User: What chemical problem does this site on a CBS domain-containing protein from Actinomycetota pose for a nanobody?

Target: MLFELMEPEEADPVRQLMKYQKGTAGSVMTSEPVILTPDTTVAEALARIREPQLPPAVAAQVFVTRAPMATPTGRYLGIVHFQRLLREPPAEILGGVLDSGIDPLRPETPMVEVTRQMATYDLVALPVVDGANRLVGAVTVDDVLDHSLPPDWRDRDAPPGGASG

Starting nanobody: QVQLQESGGGLVQPGGSLRLSCAASGSISILSVMGWYRQTPGNQRELVATITILGRTKYADSLKGRFTISRENAENTVYLQMNSLKPEDTAIYYCKYEELLVDLSTESYWGQGTQVTVSS

A model of the two together, with the target as the first chain:
Amino acid sequence: MLFELMEPEEADPVRQLMKYQKGTAGSVMTSEPVILTPDTTVAEALARIREPQLPPAVAAQVFVTRAPMATPTGRYLGIVHFQRLLREPPAEILGGVLDSGIDPLRPETPMVEVTRQMATYDLVALPVVDGANRLVGAVTVDDVLDHSLPPDWRDRDAPPGGASG
Amino acid sequence: QVQLQESGGGLVQPGGSLRLSCAASGSISILSVMGWYRQTPGNQRELVATITILGRTKYADSLKGRFTISRENAENTVYLQMNSLKPEDTAIYYCKYEELLVDLSTESYWGQGTQVTVSS
Repeated sequence: MLFELMEPEEADPVRQLMKYQKGTAGSVMTSEPVILTPDTTVAEALARIREPQLPPAVAAQVFVTRAPMATPTGRYLGIVHFQRLLREPPAEILGGVLDSGIDPLRPETPMVEVTRQMATYDLVALPVVDGANRLVGAVTVDDVLDHSLPPDWRDRDAPPGGASG
Repeated sequence: QVQLQESGGGLVQPGGSLRLSCAASGSISILSVMGWYRQTPGNQRELVATITILGRTKYADSLKGRFTISRENAENTVYLQMNSLKPEDTAIYYCKYEELLVDLSTESYWGQGTQVTVSS
């Protein structure tokens, strides 16, 4: 009973990620994007993304959904990039400025397709939306890079059988 | 195709500071990492620091706290601020640009290198 009464966004994110196949958007997505309601003002959204603990990739946009406001959310509505927030009046609400025209990823979207969409459309972050139209996470360019680069590559750069040194 | 131009190296006394610059030109991908490597004679190039287009950084553990990498995206320029320089920081410093291609392979470009010498 208690577990069934918990909001879905409060369920263990690790349990959610263990459901997704390797090499898919679901396996690499962050479960903690900034999620706001359509009635949130631009001023409130700017204050939220200025919180110093947010990684820059997470702070670059906000996602707009119905409640619940943690993944999996209620109905996904769209995205507002921080550059748009900077240009809009502070009292404007996100429901009036969101972009709903970006096709979201599905959790099962393979990483080759995620990479293709990011590179083709110059997108630094993409929402991941399930079959019930709930936001379940977001994939950023940093997530794609982390998945696609070997962990020890960044710590040293030695070619195999390399030249004398 | 990407071209890299490094600058800012030179001779400095121990405890001094230098700021290196690396300007990237050409077709810059949002799925890219820029960074600095350094090399002393007879050794492999070693990572100093990297930065992504969204500003996420990583540093070699031995340099933590003394060096800061930053990025100016409007001009695709990456900077390395080097403080409290020591003689062991003497090396050729190379800028590297690496991008992820849509087939998940990578492509790398290197600068020519700039000499940093720390001596009294």

Expert: The site mixes greasy helix surfaces with charged side chains, so a binder must cover nonpolar patches without stranding charges. All structures and binding effects here are computed, not measured. Numbering runs sequentially along each chain, without an antibody scheme.

User: Would you expect the binder swaps I30W, L31F and R56N to help it engage the target?

Expert: No, they should hinder it severely, and no reliable pose emerges. In the starting design, CDR1's I30 rests on target D122, L123 and V141, and L31 on T115, M118, A119, V141 and V144. Aromatic rings may crowd that surface, while asparagine cannot keep R56's salt bridge from CDR2 to target D146.

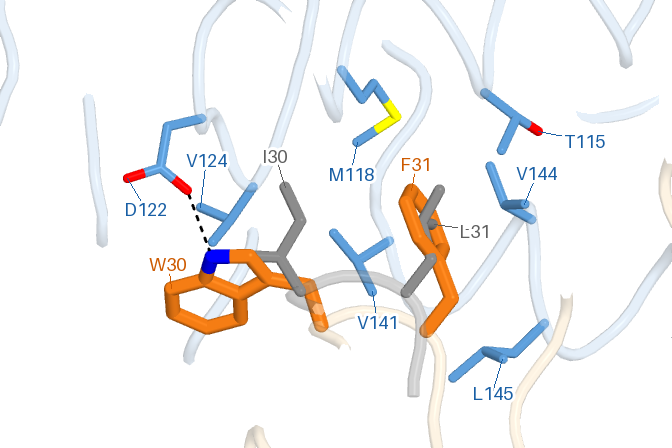
Binder swaps L31F and I30W near target M118, D122 and V141, with old side chains gray, new ones orange and target residues blue. The close-ups each come from a single predicted structure, whose polar contacts are dashed; the text follows the consensus of the predictions, so the two can differ.

User: Rate T52S, R56S and L100Q as positive, negative or null for affinity.

Expert: Strongly negative, by prediction, with no dependable pose. Binder T52 hydrogen-bonds to target D142 and touches L145, while L100 in CDR3 lies against T115 and S148. Losing threonine's methyl, arginine's charge and leucine's greasy surface could each contribute.

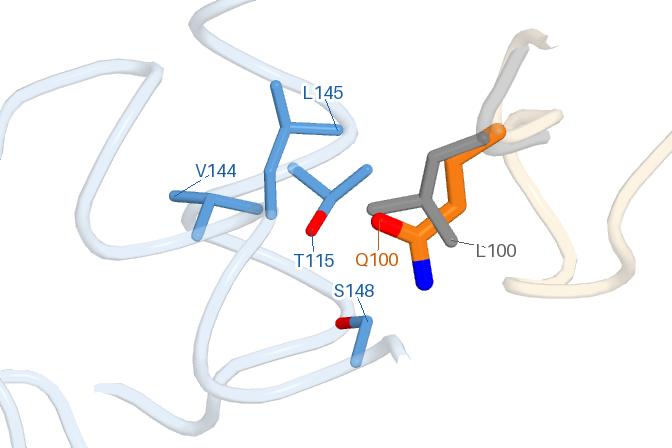
L100Q, overlaid on the earlier pose, near target T115, L145 and S148.

User: Is binding impaired by K58R?

Expert: Not at all; it's predicted to improve. This CDR2 position trades a salt bridge with target D155 for one with D146, though binder L31 loses touch with A119. Arginine's broad charged tip may reach that carboxylate more easily. This candidate becomes the baseline.

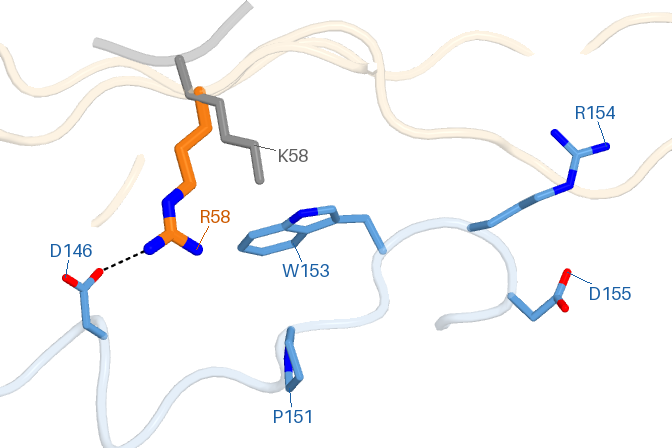
K58R near target D146, R154 and D155.

User: Are R56K and R58K likely to hurt the interaction?

Expert: Yes, they likely hurt it, so both arginines stay. Binder K56 keeps the contact with target D142 and the bridge to D146, but K58 gives up its own D146 bridge and lies against R154. Keeping the charge apparently isn't enough, though the pair also undoes the previous swap.

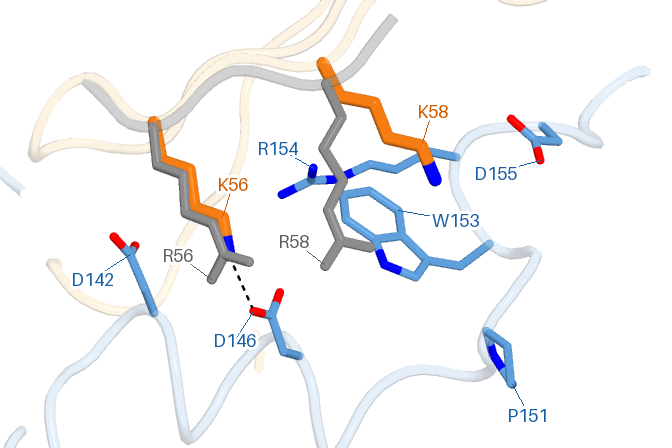
R56K and R58K near target D142, D146 and R154.

User: Would you expect S32H, T52H and V102M to help?

Expert: No, engagement should suffer badly, and the pose becomes uncertain. In the baseline, binder S32 only grazes target L145, T52 bonds to D142, and V102 leans on R116. All three side chains grow, so crowding is plausible, but the culprit is unclear.

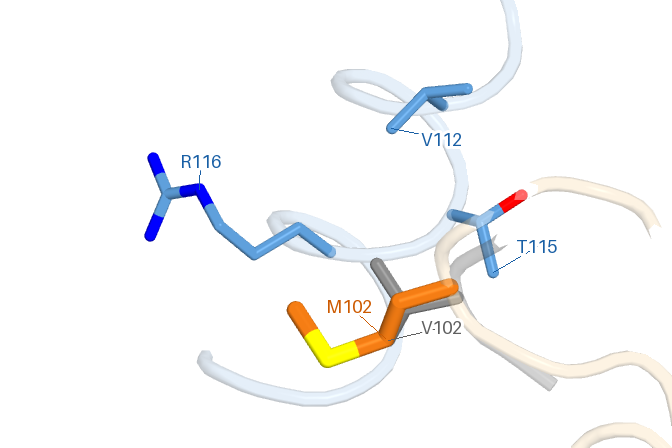
V102M near target V112, T115 and R116.

User: How do S32Q and E98I rate for affinity?

Expert: Positive, most likely, and both carry forward. Before and after, binder position 32 merely brushes target L145, and position 98 brushes L149, so these contacts don't explain the gain. The pose shifts, and removing a CDR3 charge beside a nonpolar surface may help.

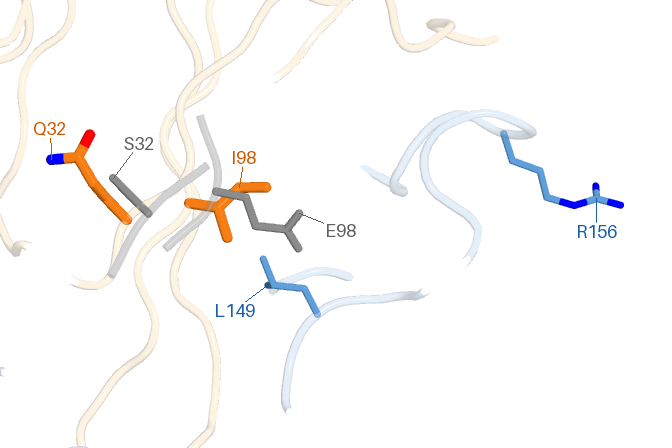
E98I and S32Q with target L149 and R156.

User: Is binding impaired by T52D and L54G?

Expert: Yes, it's predicted to be heavily impaired. Binder D52 replaces the hydrogen bond to target D142 with a like charge beside it. Glycine strips out the CDR2 leucine that covers target A57, V124 and V141, leaving only glancing contacts. Binder I53 picks up V141, apparently without compensating.

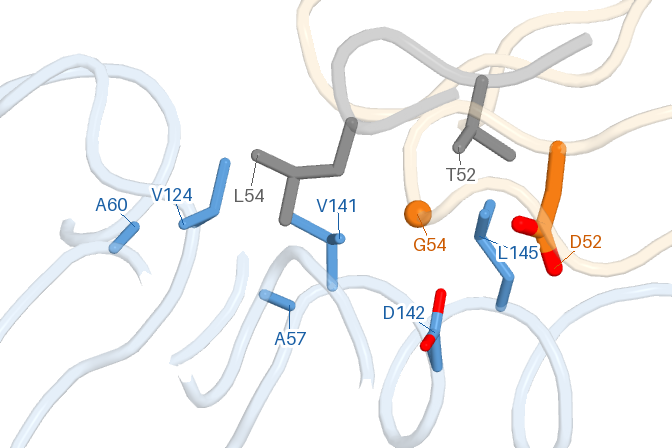
L54G and T52D near target A57, V124, V141 and D142.

User: Are L54Y, L101H and T106A likely to hurt?

Expert: Yes, probably a great deal. Binder Y54 keeps target A57 and V124 but loses V141, while CDR3 positions 101 and 106 stay peripheral. Although binder L100 gains L149, I30 loses V124 and L31 loses M118, suggesting that the nonpolar patch is less well covered.

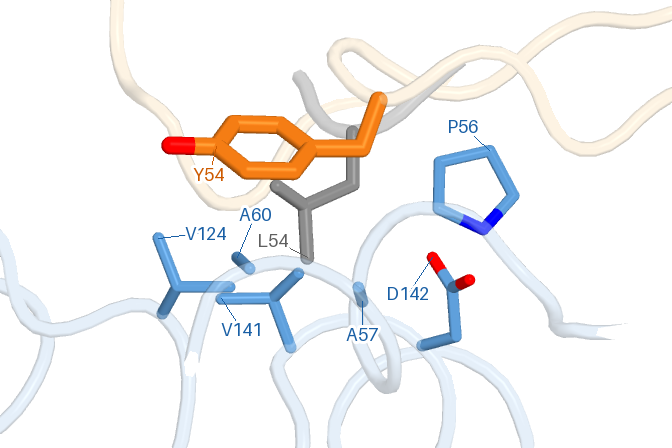
L54Y near target A57, V124 and V141.

User: Would you expect L31S, R58P and L104Q to help?

Expert: No, they should greatly hinder engagement, and no convincing pose forms. Binder L31 covers the patch around target M118, and L104 covers M111, V112 and T115; polar replacements probably suit neither. R58 has no stable target contact in this baseline, but proline could distort its backbone.

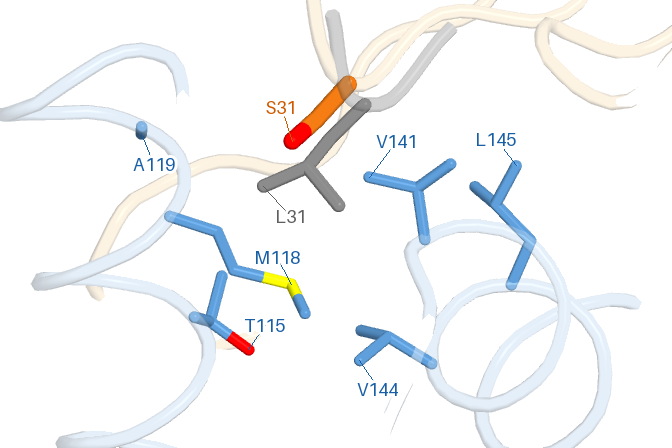
L31S, overlaid on the earlier pose, near target M118, V141 and V144.

User: Rate I30V, V33I and T106S for affinity.

Expert: Positive, most likely, making this candidate the baseline. Binder I33 keeps target L145 and, with an extra carbon, also reaches W153. The smaller V30 holds D122, V124 and V141 but releases M118 and L123, and S106 still just skims L149. Binder R56 adds a salt bridge to D142, while T52 loses L145. The new W153 contact and bridge may explain the gain, though no swap is isolated.

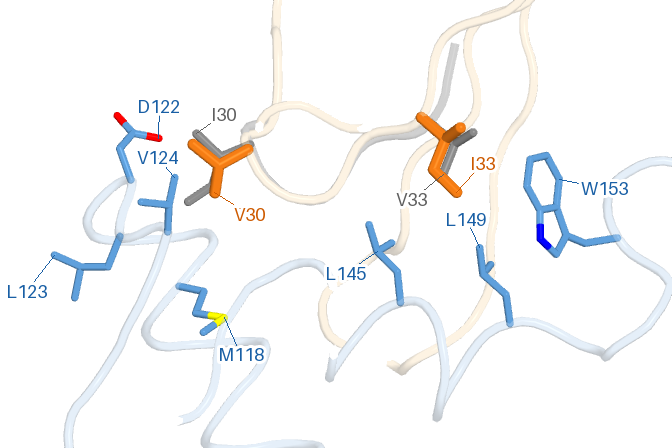
I30V and V33I near target D122, V124, L145 and W153.

User: Is binding impaired by L31K and I53P?

Expert: Yes, sharply, in the prediction. Binder K31 loses target A119 and V144 and brings a charge to a largely nonpolar patch, while V30 loses V124 and V141. P53 settles against V141 and L145, and binder L54's backbone bonds to D142, but these additions seem insufficient.

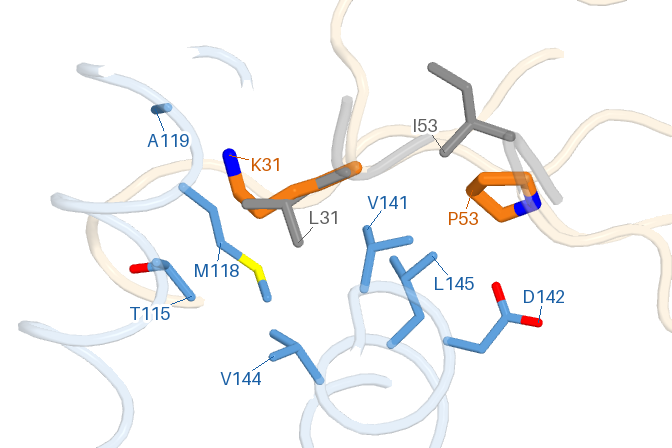
L31K and I53P near target M118, V141 and L145.

User: Are L54F and I98T likely to hurt?

Expert: Yes, the expected loss is large. Binder F54 adds target P56 and A60 but leaves D142, and T98 trades W153 for L149. Binder T50's hydrogen bond to R154 and R56's bridge to D142 also vanish. A bigger ring can touch more while perhaps displacing its neighbours.

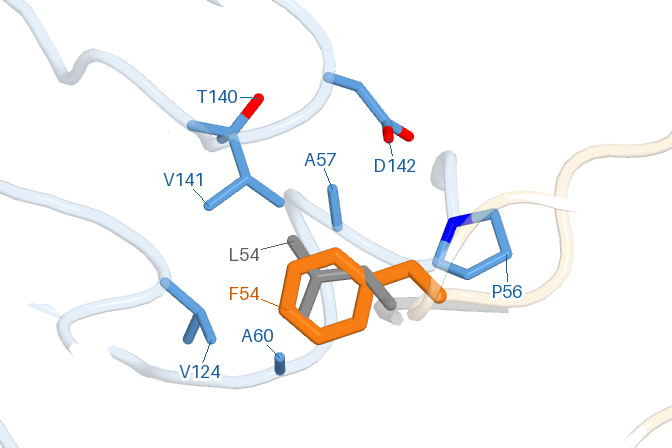
L54F near target P56, A57, A60 and V124.

User: Would you expect I33M, T52K and R58Q to help?

Expert: No, they should weaken engagement greatly. Binder K52 bridges to target D146 but forfeits the D142 hydrogen bond. Q58 removes a like charge near R154, yet also the packing against it. Flexible M33 holds neither L145 nor W153, and binder I98 loses W153 too. Better charge pairing apparently cannot offset these losses.

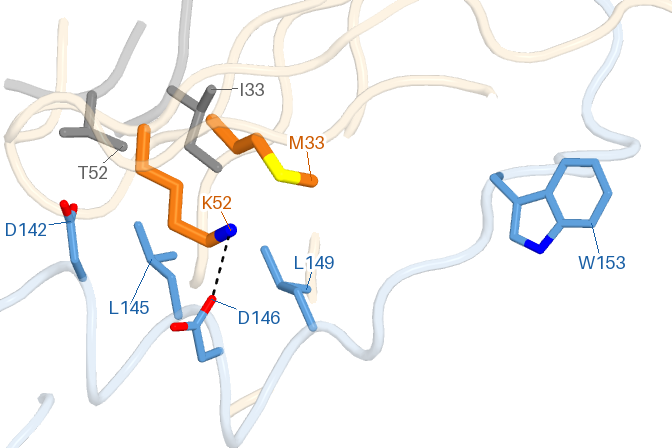
T52K and I33M near target D142, L145, D146 and W153.

User: How do L31Y and G55Y rate?

Expert: Very negative for affinity, most likely. Binder Y31 hydrogen-bonds to the backbone of target T115 but loses M118, and V30 comes away from D122, V124 and V141. In CDR2, Y55 hardly meets P56, just like the glycine. The ring at 31 may be prying CDR1 loose.

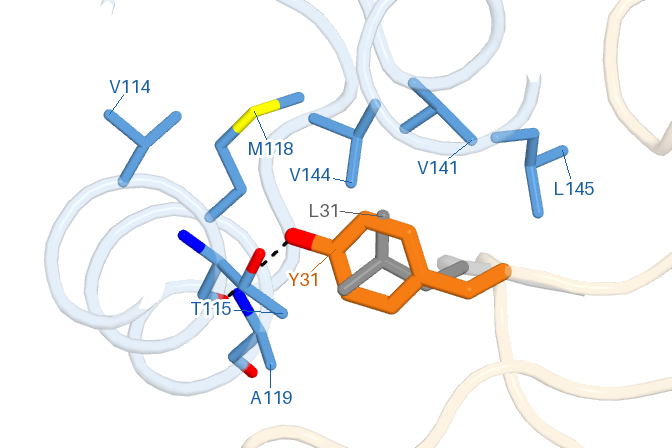
L31Y near target T115, M118 and V141.

User: Is binding impaired by G55D and S106F?

Expert: No, it's predicted to be preserved, and the baseline stands. Binder D55 now rests on target P56, and F106 spreads over L149, P150 and R156. Binder L100 and V102 also gain L145 and T115, respectively. These contacts bring no net benefit, perhaps because the swaps sit at the rim.

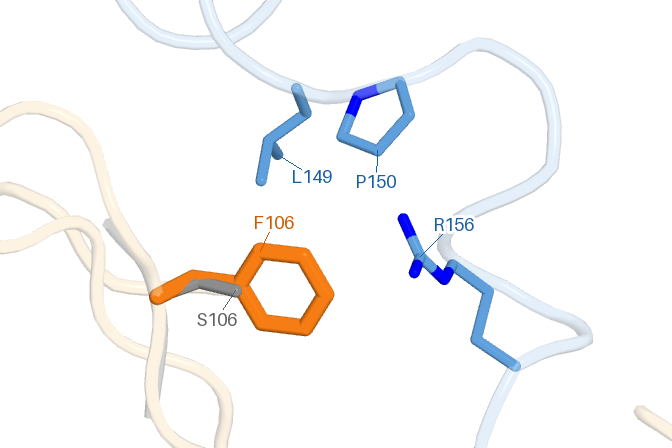
S106F near target L149, P150 and R156.

User: Which design comes out best overall?

Expert: The one carrying I30V, S32Q, V33I, K58R, E98I and T106S. It is predicted to bind far better than the start, with a confidently modelled interface.

Its sequence: QVQLQESGGGLVQPGGSLRLSCAASGSISVLQIMGWYRQTPGNQRELVATITILGRTRYADSLKGRFTISRENAENTVYLQMNSLKPEDTAIYYCKYIELLVDLSSESYWGQGTQVTVSS

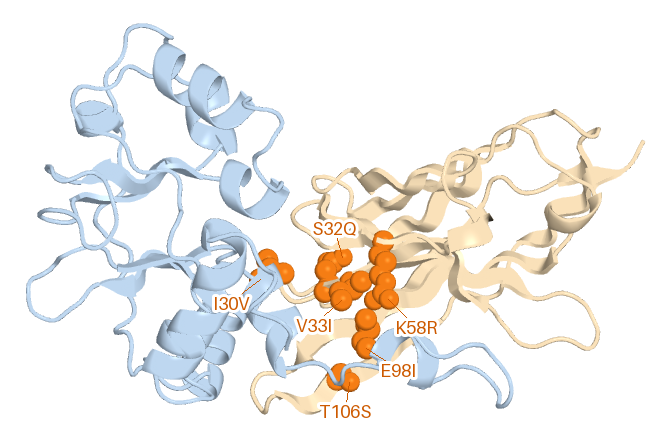
The final complex, with the target pale blue, the binder pale orange and side chains differing from the start as orange spheres.

User: What does this target want from a binder?

Expert: The predictions favor aliphatic side chains on its nonpolar patches: binder V30 and L54 around target V124 and V141, L31 on M118 and V144, I33 and I98 on W153, and L100, V102 and L104 along the helix bearing T115.

For the polar parts, they favor a small hydrogen-bonding threonine at binder 52 facing target D142, and R56 pairing with D142 and D146. Arginine is preferred at 58, although its salt bridge doesn't persist and it ends up beside R154. Binder Y37 and T50 hydrogen-bond to R154, and K96 pairs with D157, though no swap tests these.

The predictions argue against aromatic or polar replacements at 31, rings or glycine at 54, and bulk or charge at 52. Those swaps all come bundled with others, so individual blame remains an inference. Throughout, a snug fit appears to matter more than added contacts.